# Reshaping a nanobody against V-type ATP synthase subunit F

The starting design is a nanobody modelled against subunit F of a Bacillota V-type ATP synthase. Everything said here about structures and binding comes from computation, not measurement.

Target: MYRVAILGDRESVLAFQALGLEIYSPHDSGETRDTLDRLAREDVGVIFITEQLAVQIPETIARYDDALTPAVILIPSGAGSLGIGMDKINRNVEKAVGSNIL

Starting nanobody: QVQLVESGGALVQPGGSLRLSCAASGFTVSTAWMRWYRQAPGKEREWVAGMVGEGGLTSYEDSVKGRFTISRDDARNTVYLQMNSLKPEDTAVYYCNVLRLRSYWGQGTQVTVSS

Predicted starting complex, target first:
């Protein structure tokens, strides 16, 4: 099965823990870069990342622009965007794995 | 369909200024991660600047910080790159880009900084 990870500030991503997603809350750009690259080497299929973290590591994310996996997908930060982020996560996981989410 | 059209590339003298435009269609620039890249002859394409989200969070490659400014006009669905204090090493084809599940690219616009 494809692994799905989400990187973001704790407040933005904590709710997804109950859904079985791999949750990461790196504290700086170095940790964010290292986490994303490690997940890519582990063949994680989809990596969601909050906009606030993504802007800190633009060159790292660009490395995966043309890769089939991981699919790196930006989501808004903050609790107010959870509904939008959840819908986006569901749609993009479905596209990346080609069918239903398990 | 996603479409990006760059314009504004020109020949300018060192120290000059230039503003590039990227007209976008098929999506709303204010909810996307808009990026500028450049590619000099014989070199790999390199990231230059980006702007993301409704908050307009920006980031810049170190060599252009303080000289280049990314901005957008949401009403025109257009992103700009204001380039000041231009140097010969800024000579490149400049590309507008958006990441939406995958990258989408414009055709590029040539900027030449030369005496």
């Amino acid at each position: 099965m494809y692994r799905v990870a989400i990187l973001g500030d704790r407040e933005s991503v904590l709710a997804f823990q109950a859904l079985g997603l791999e949750i990461y809350s790196p504290h700086d750009s170095g940790e964010t870069r290292d986490t994303l690259d490690r997940l890519a080497r582990e063949d994680v299929g989809v990596i969601f990342i909050t906009e606030q973290l993504a802007v800190q590591i633009p060159e790292t994310i660009a490395r995966y622009d043309d890769a089939l996996t991981p699919a790196v997908i930006l989501i808004p930060s903050g609790a107010g965007s959870l509904g939008i982020g959840m819908d986006k996560i569901n749609r993009n996981v479905e596209k990346a794995v080609g069918s239903n989410i398990l | 369909q996603v479409q990006l059209v760059e314009s504004g590339g020109a020949l300018v003298q060192p120290g000059g200024s230039l503003r590039l435009s990227c007209a976008a269609s098929g999506f709303t620039v204010s909810t996307a991660w808009m990026r500028w890249y450049r590619q000099a002859p014989g070199k790999e394409r390199e990231w230059v600047a980006g702007m993301v989200g409704e908050g307009g969070l920006t980031s810049y490659e170190d060599s252009v910080k303080g000289r280049f400014t990314i901005s957008r006009d949401d009403a025109r669905n257009t992103v700009y790159l204001q380039m000041n204090s231009l140097k010969p090493e800024d000579t490149a084809v400049y590309y507008c880009n958006v990441l939406r599940l995958r990258s989408y690219w414009g055709q590029g616009t040539q900027v030449t900084v030369s005496s």

Residues are numbered sequentially along each chain, without an antibody numbering scheme.

The nanobody lies across target helices and a neighbouring strand. In CDR1, Trp33 rests on target Pro58, Ile61 and Leu74, and Arg35 forms a salt bridge with target Asp65. Framework Trp47 covers target Pro58 and Glu59. In CDR2, Val52, Leu57 and Ser59 line the helix bearing target Glu51, Gln52 and Val55. In CDR3, Leu101 meets target Ile73, Asn92 and Lys95, while Ser103 hydrogen-bonds to target Asp65.

Each trial places nanobody substitutions on the running best, initially this design.

## Trial 1: glutamate 54 to histidine, glycine 55 to aspartate, serine 59 to threonine

After these CDR2 substitutions, the binder is predicted to hold the target far more loosely than the starting design does. Of the original residues, only Ser59 makes steady contact, with target Val55. The variant has no reliable pose, and the old contacts do not explain why.

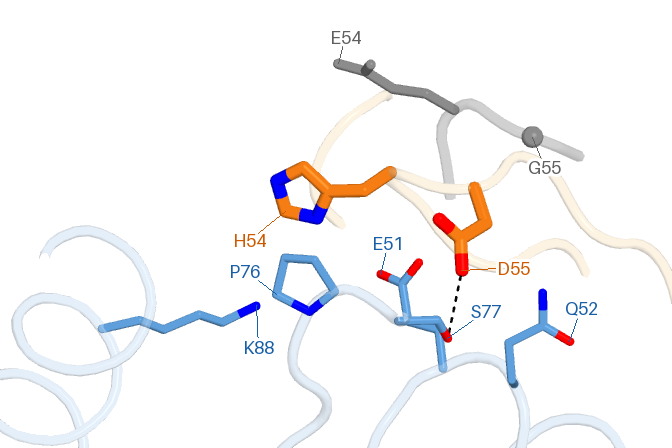
Positions 54 and 55 change to histidine and aspartate (old gray, new orange) near target Glu51 and Ser77 (blue). These views use one predicted model apiece and draw its polar contacts as dashes; the description keeps to bonds found in a majority of the models.

## Trial 2: tryptophan 33 to isoleucine, serine 103 to arginine

Given this pair, the binder will likely bind much worse, and its placement becomes uncertain. Isoleucine may be too small to cover the hydrophobic patch under Trp33, or arginine too long to replace serine beside target Asp65.

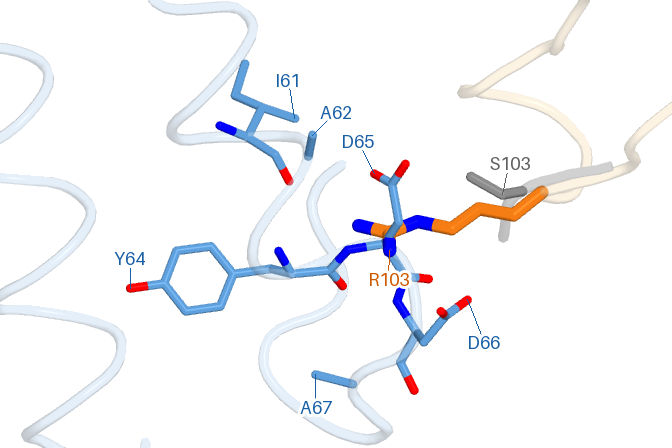
Serine 103 to arginine, overlaid on the earlier pose near target Asp65 and Asp66.

## Trial 3: arginine 35 to alanine, glycine 53 to aspartate

This variant loses heavily on predicted affinity, with no dependable pose. Alanine cannot form the salt bridge to target Asp65, and aspartate adds negative charge where Gly53 grazes target Glu51. Either could hurt.

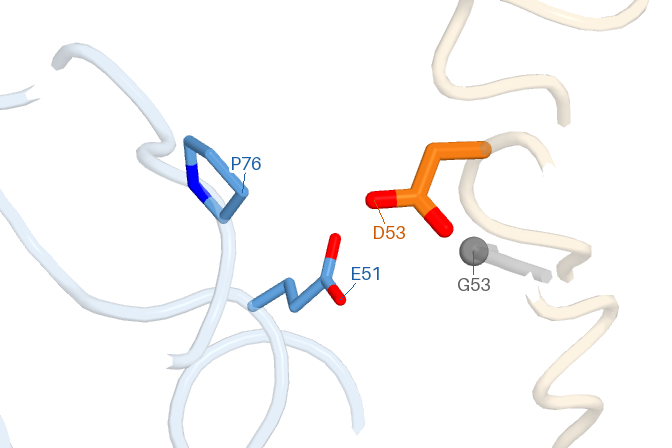
Glycine 53 to aspartate, with target Glu51 and Pro76.

## Trial 4: tryptophan 33 to tyrosine, serine 59 to threonine

When these substitutions are introduced, the modelled complex is tighter, and it becomes the running best. The smaller ring at 33 keeps only target Leu74, while Thr59 sits on target Val55 as serine did. Framework Tyr37 gains a hydrogen bond to target Asp65, and the Gly53 backbone gains one to target Glu51, though Leu57 leaves target Gln52. The benefit may come from a slight resettling of the binder.

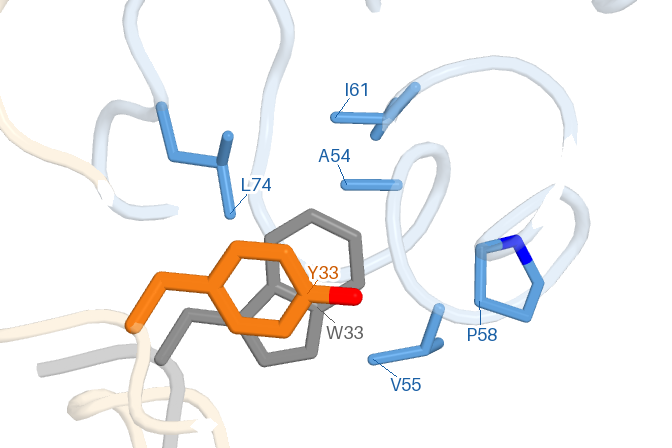
Tryptophan 33 to tyrosine, with target Pro58, Ile61 and Leu74.

## Trial 5: valine 52 to phenylalanine, serine 103 to asparagine

After this pair, the predicted hold is far looser than the running best's. Phe52 adds target Ala54 and Leu74 to valine's partners, Glu51 and Val55, and Asn103 bonds to the backbone of target Asp65. However, Gly53 loses its bond to target Glu51, so the bulky ring may be displacing CDR2.

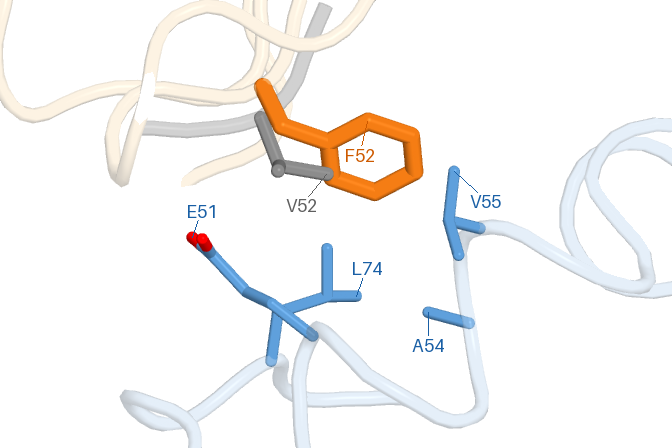
Valine 52 to phenylalanine, with target Glu51, Ala54, Val55 and Leu74.

## Trial 6: tyrosine 33 to tryptophan, glutamate 54 to tyrosine

With these substitutions, the binder will likely bind much worse, and no clear pose emerges. In the running best, Glu54 lies against the target's Pro76–Ser77 loop and hydrogen-bonds to Ser77. Losing that grip may compound the reversal at 33.

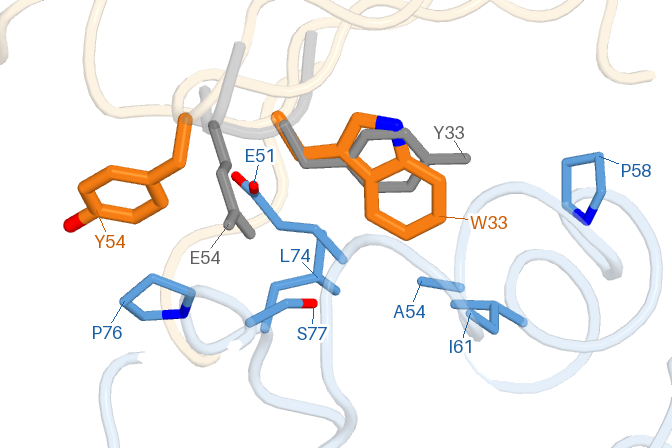
Tryptophan at 33 and tyrosine at 54, with target Leu74, Pro76 and Ser77.

## Trial 7: glutamate 54 to serine, serine 103 to arginine

Against the running best, this variant falls far behind on predicted affinity and cannot be placed reliably. Serine may not reach target Ser77 as glutamate does, while arginine again replaces the compact partner of target Asp65.

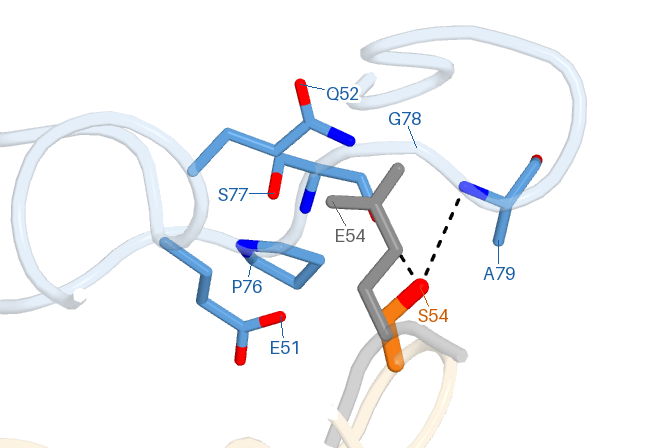
Glutamate 54 to serine, with target Glu51, Pro76 and Ser77.

## Trial 8: leucine 57 to isoleucine, leucine 99 to asparagine

With both introduced, the computed complex is much weaker. In CDR3, Leu99 only brushes the target, whereas Asn99 bonds to the backbone of target Val72. New bonds also reach target Asp65 and Asp66. But position 57 and Val52 both slip off target Val55, and Gly53 releases target Glu51, suggesting that the CDR2 contacts are worth more.

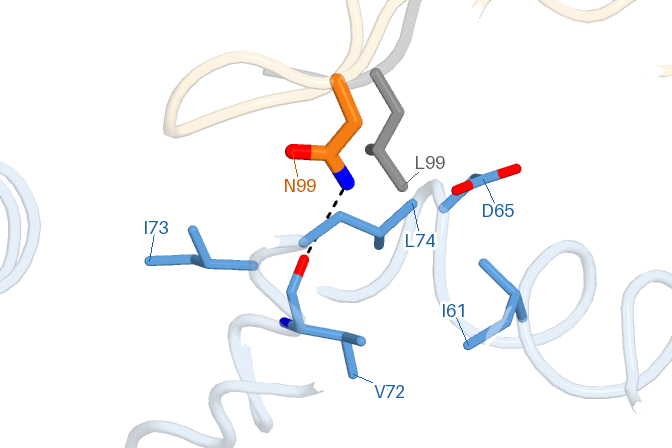
Leucine 99 to asparagine, with target Asp65, Val72 and Leu74.

## Trial 9: leucine 99 to arginine, serine 103 to arginine

After these substitutions, the binder is expected to hold on far more loosely. Arg99 bonds to the target backbone at Tyr64, Ala67 and Leu68, and Arg103 trades serine's bond to target Asp65 for bonds to the backbone at Asp66 and Ala67. These contacts do not explain the decline, though confining long, charged side chains can be costly.

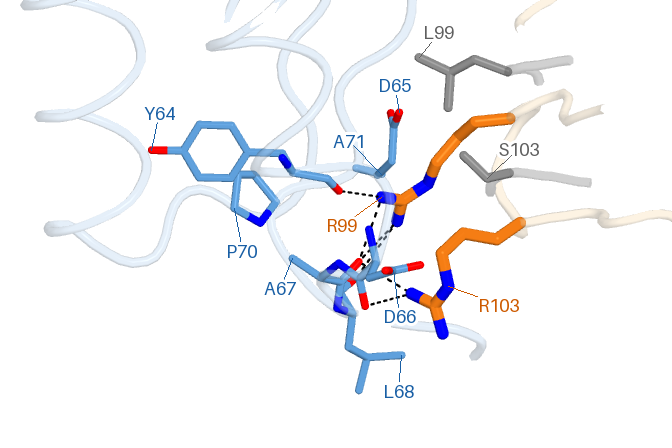
Arginines at 99 and 103, with target Tyr64 through Leu68.

## Trial 10: tyrosine 33 to tryptophan, leucine 101 to serine

Given this pair, the binder will likely bind much worse, with no trustworthy pose. Serine lacks the greasy bulk that Leu101 lays against target Ile73 and Lys95, but the return to tryptophan over target Leu74 could also contribute.

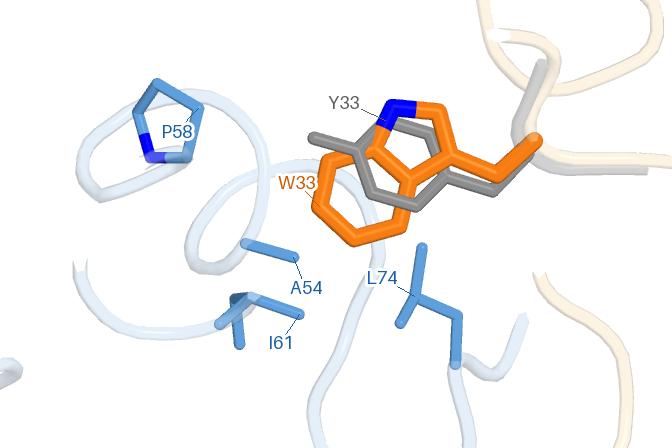
Tyrosine 33 to tryptophan, with target Pro58, Ile61 and Leu74.

## Trial 11: arginine 35 to tyrosine, leucine 57 to valine

This variant loses badly on predicted affinity, and its position is unresolved. Tyrosine has no positive charge for target Asp65, and the shorter valine may miss target Val55.

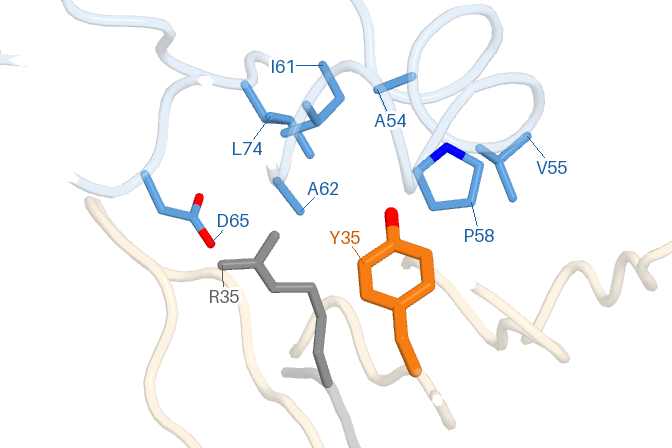
Arginine 35 to tyrosine, with target Ile61, Ala62 and Asp65.

## Trial 12: valine 52 to serine, glutamate 54 to histidine, glycine 56 to alanine

When these enter CDR2, the predicted complex is tighter, making it the running best. Ser52 hydrogen-bonds to target Glu51, which valine's side chain cannot do. His54 gives up the bonds to target Ser77 but stays on Pro76 and removes a negative charge near Glu51. Position 56 still makes no steady contact.

The Gly55 backbone and Leu57 also engage target Glu51, while Tyr37 and Ser103 lose their bonds to target Asp65. Better accommodation of Glu51 plausibly outweighs those losses, though no single substitution can be credited.

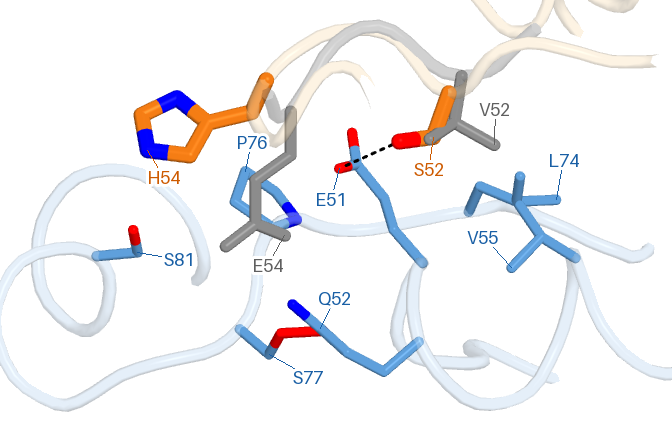
Serine at 52 and histidine at 54, with target Glu51, Pro76 and Ser77.

## Trial 13: tyrosine 33 to phenylalanine, serine 52 to leucine, arginine 102 to serine

After these substitutions, the modelled hold is far looser, and no convincing pose remains. Leucine cannot supply serine's bond to target Glu51. The hydroxyl at 33 also goes, as does the positive charge of Arg102, which skims target Asp65 from CDR3.

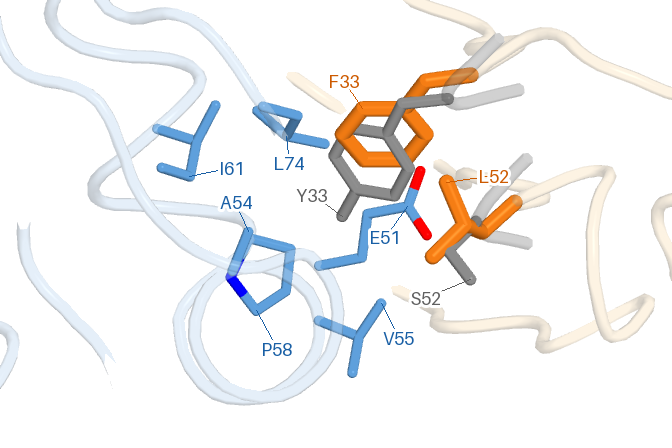
Phenylalanine at 33 and leucine at 52, with target Glu51, Val55 and Leu74.

## Trial 14: glycine 55 to lysine, threonine 59 to phenylalanine

With this pair, the binder will likely bind much worse, and its pose is uncertain. Thr59 both touches target Val55 and bonds to its backbone, a fit a large ring probably cannot copy. Lysine might also disturb the backbone bond from position 55 to target Glu51.

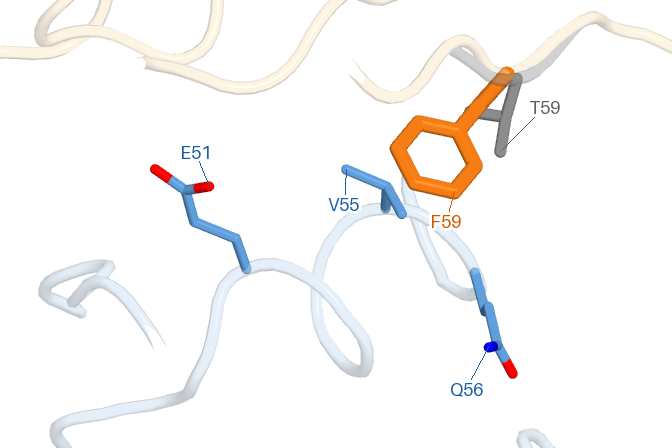
Threonine 59 to phenylalanine, overlaid on the earlier pose near target Val55 and Gln56.

## Trial 15: tyrosine 33 to phenylalanine, leucine 99 to tyrosine, serine 103 to alanine

Against the running best, this variant loses heavily on computed affinity. Phe33 adds target Ile61 to Leu74, Tyr99 lies on target Asp65 and Val72 where leucine hardly touches, and Ala103 makes a backbone bond with Asp65. The fuller contacts leave the loss unexplained.

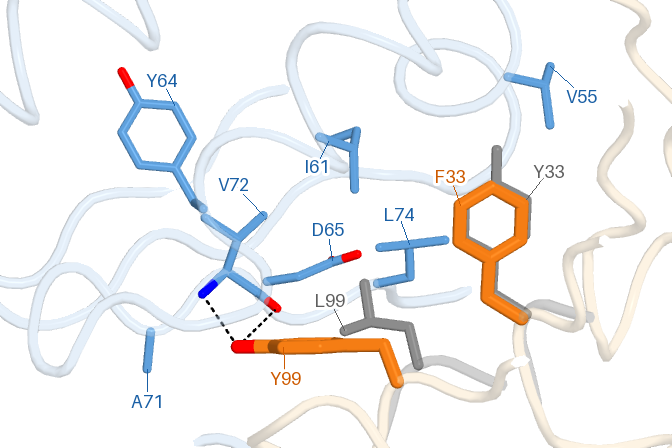
Phenylalanine at 33 and tyrosine at 99, with target Ile61, Asp65, Val72 and Leu74.

## Trial 16: methionine 34 to alanine, glycine 55 to aspartate

When these are introduced, the complex is predicted to be tighter and becomes the running best. Asp55 keeps glycine's backbone bond to target Glu51 and adds hydrogen bonds to target Ser77, which may outweigh the like charges of Asp55 and Glu51. Position 34 in CDR1 has no steady contact before or after, but could act indirectly, since neighbouring Tyr33 now reaches target Ile61.

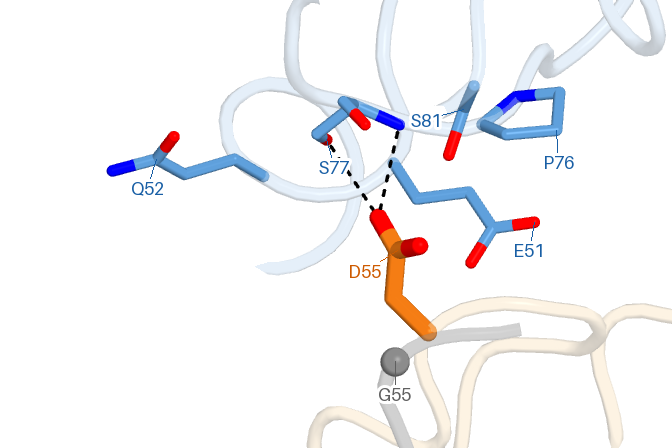
Glycine 55 to aspartate, with target Glu51, Pro76 and Ser77.

## Trial 17: aspartate 55 to histidine, leucine 101 to phenylalanine

After this pair, the binder is predicted to hold on about as tightly as the running best, which stays in place. His55 sheds the charge conflict with target Glu51 and bonds to the backbone of Ser77, though no longer to its side chain. Phe101 swaps leucine's partners for target Ala96. The effects may cancel, or both be small.

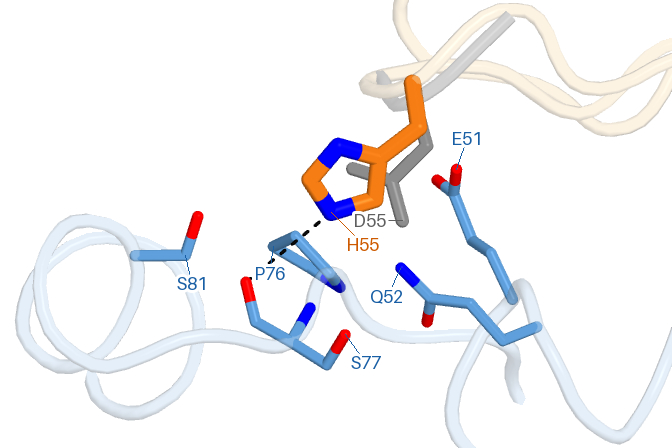
Aspartate 55 to histidine, with target Glu51, Pro76 and Ser77.

## Trial 18: serine 52 to isoleucine, glycine 53 to aspartate, threonine 59 to glycine

Given these substitutions, the binder will likely bind much worse. Ile52 spreads onto target Val55 and Leu74 but forfeits the bond to Glu51. Asp53 brings negative charge close to that glutamate, and Gly59 nearly loses touch with target Val55. Each is a plausible cost.

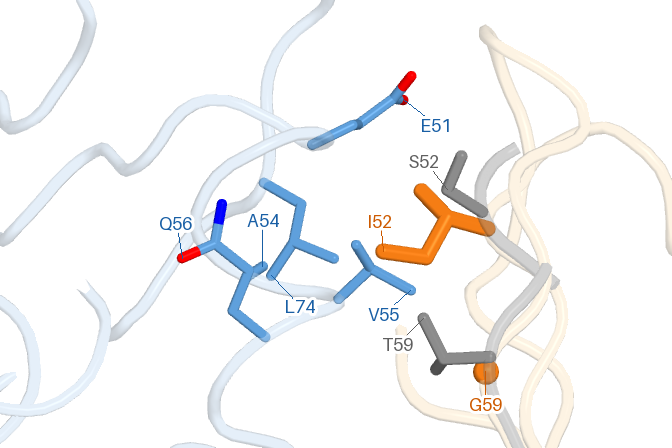
Isoleucine at 52 and glycine at 59, with target Glu51, Val55 and Leu74.

## Trial 19: tyrosine 33 to proline, serine 52 to valine

This variant trails far behind on predicted affinity and has no credible pose. Proline removes the aromatic cover over target Ile61 and Leu74 and may distort CDR1, while valine drops the side-chain bond to target Glu51.

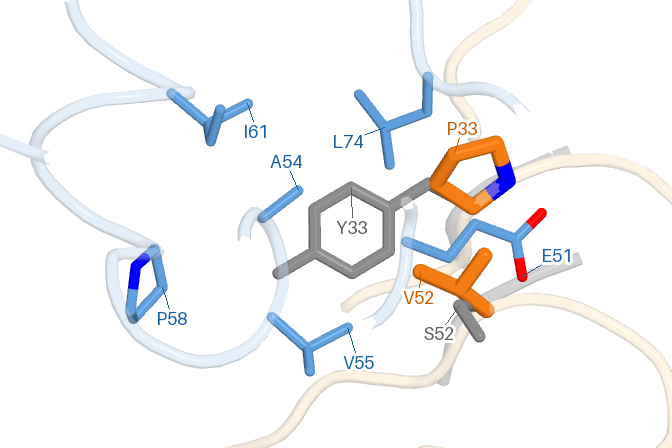
Proline at 33 and valine at 52, overlaid on the earlier pose near target Glu51, Ile61 and Leu74.

## The resulting design

The overall best comes from trial 16, with a confidently modelled interface and far stronger predicted binding than the start. It carries Tyr33, Ala34, Ser52, His54, Asp55, Ala56 and Thr59. These include all the substitutions of trial 1, so a substitution's value evidently depends on its neighbours.

Final nanobody: QVQLVESGGALVQPGGSLRLSCAASGFTVSTAYARWYRQAPGKEREWVAGMSGHDALTTYEDSVKGRFTISRDDARNTVYLQMNSLKPEDTAVYYCNVLRLRSYWGQGTQVTVSS

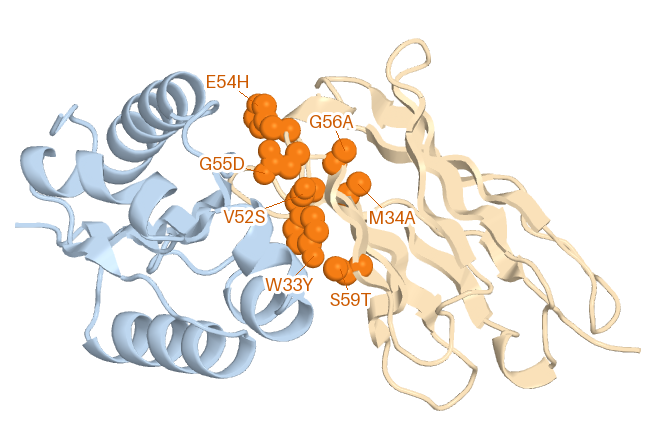
The final complex, with the target pale blue, the binder pale orange and the changed side chains as orange spheres.

## What this target wants

Because substitutions always come in groups, preferences at single positions are inferences. The predictions favor a polar CDR2 around target Glu51 and the Pro76–Ser77 loop: a small hydrogen-bond donor at 52, glycine at 53, histidine at 54, and aspartate or perhaps histidine at 55. Leu57 and Thr59 suit target Val55.

They also favor tyrosine at 33 over target Ile61 and Leu74, Trp47 on target Pro58, and positively charged Arg35 opposite target Asp65. In CDR3, they support leucine at 99, a sizeable hydrophobic residue at 101, and small, polar Ser103 beside target Asp65 and Asp66.

The predictions discourage large hydrophobic residues at 52, aspartate at 53, arginine at 103, and removing the salt bridge at 35. Extra contacts alone are a poor guide, since several variants gain them and still fall far behind in predicted binding.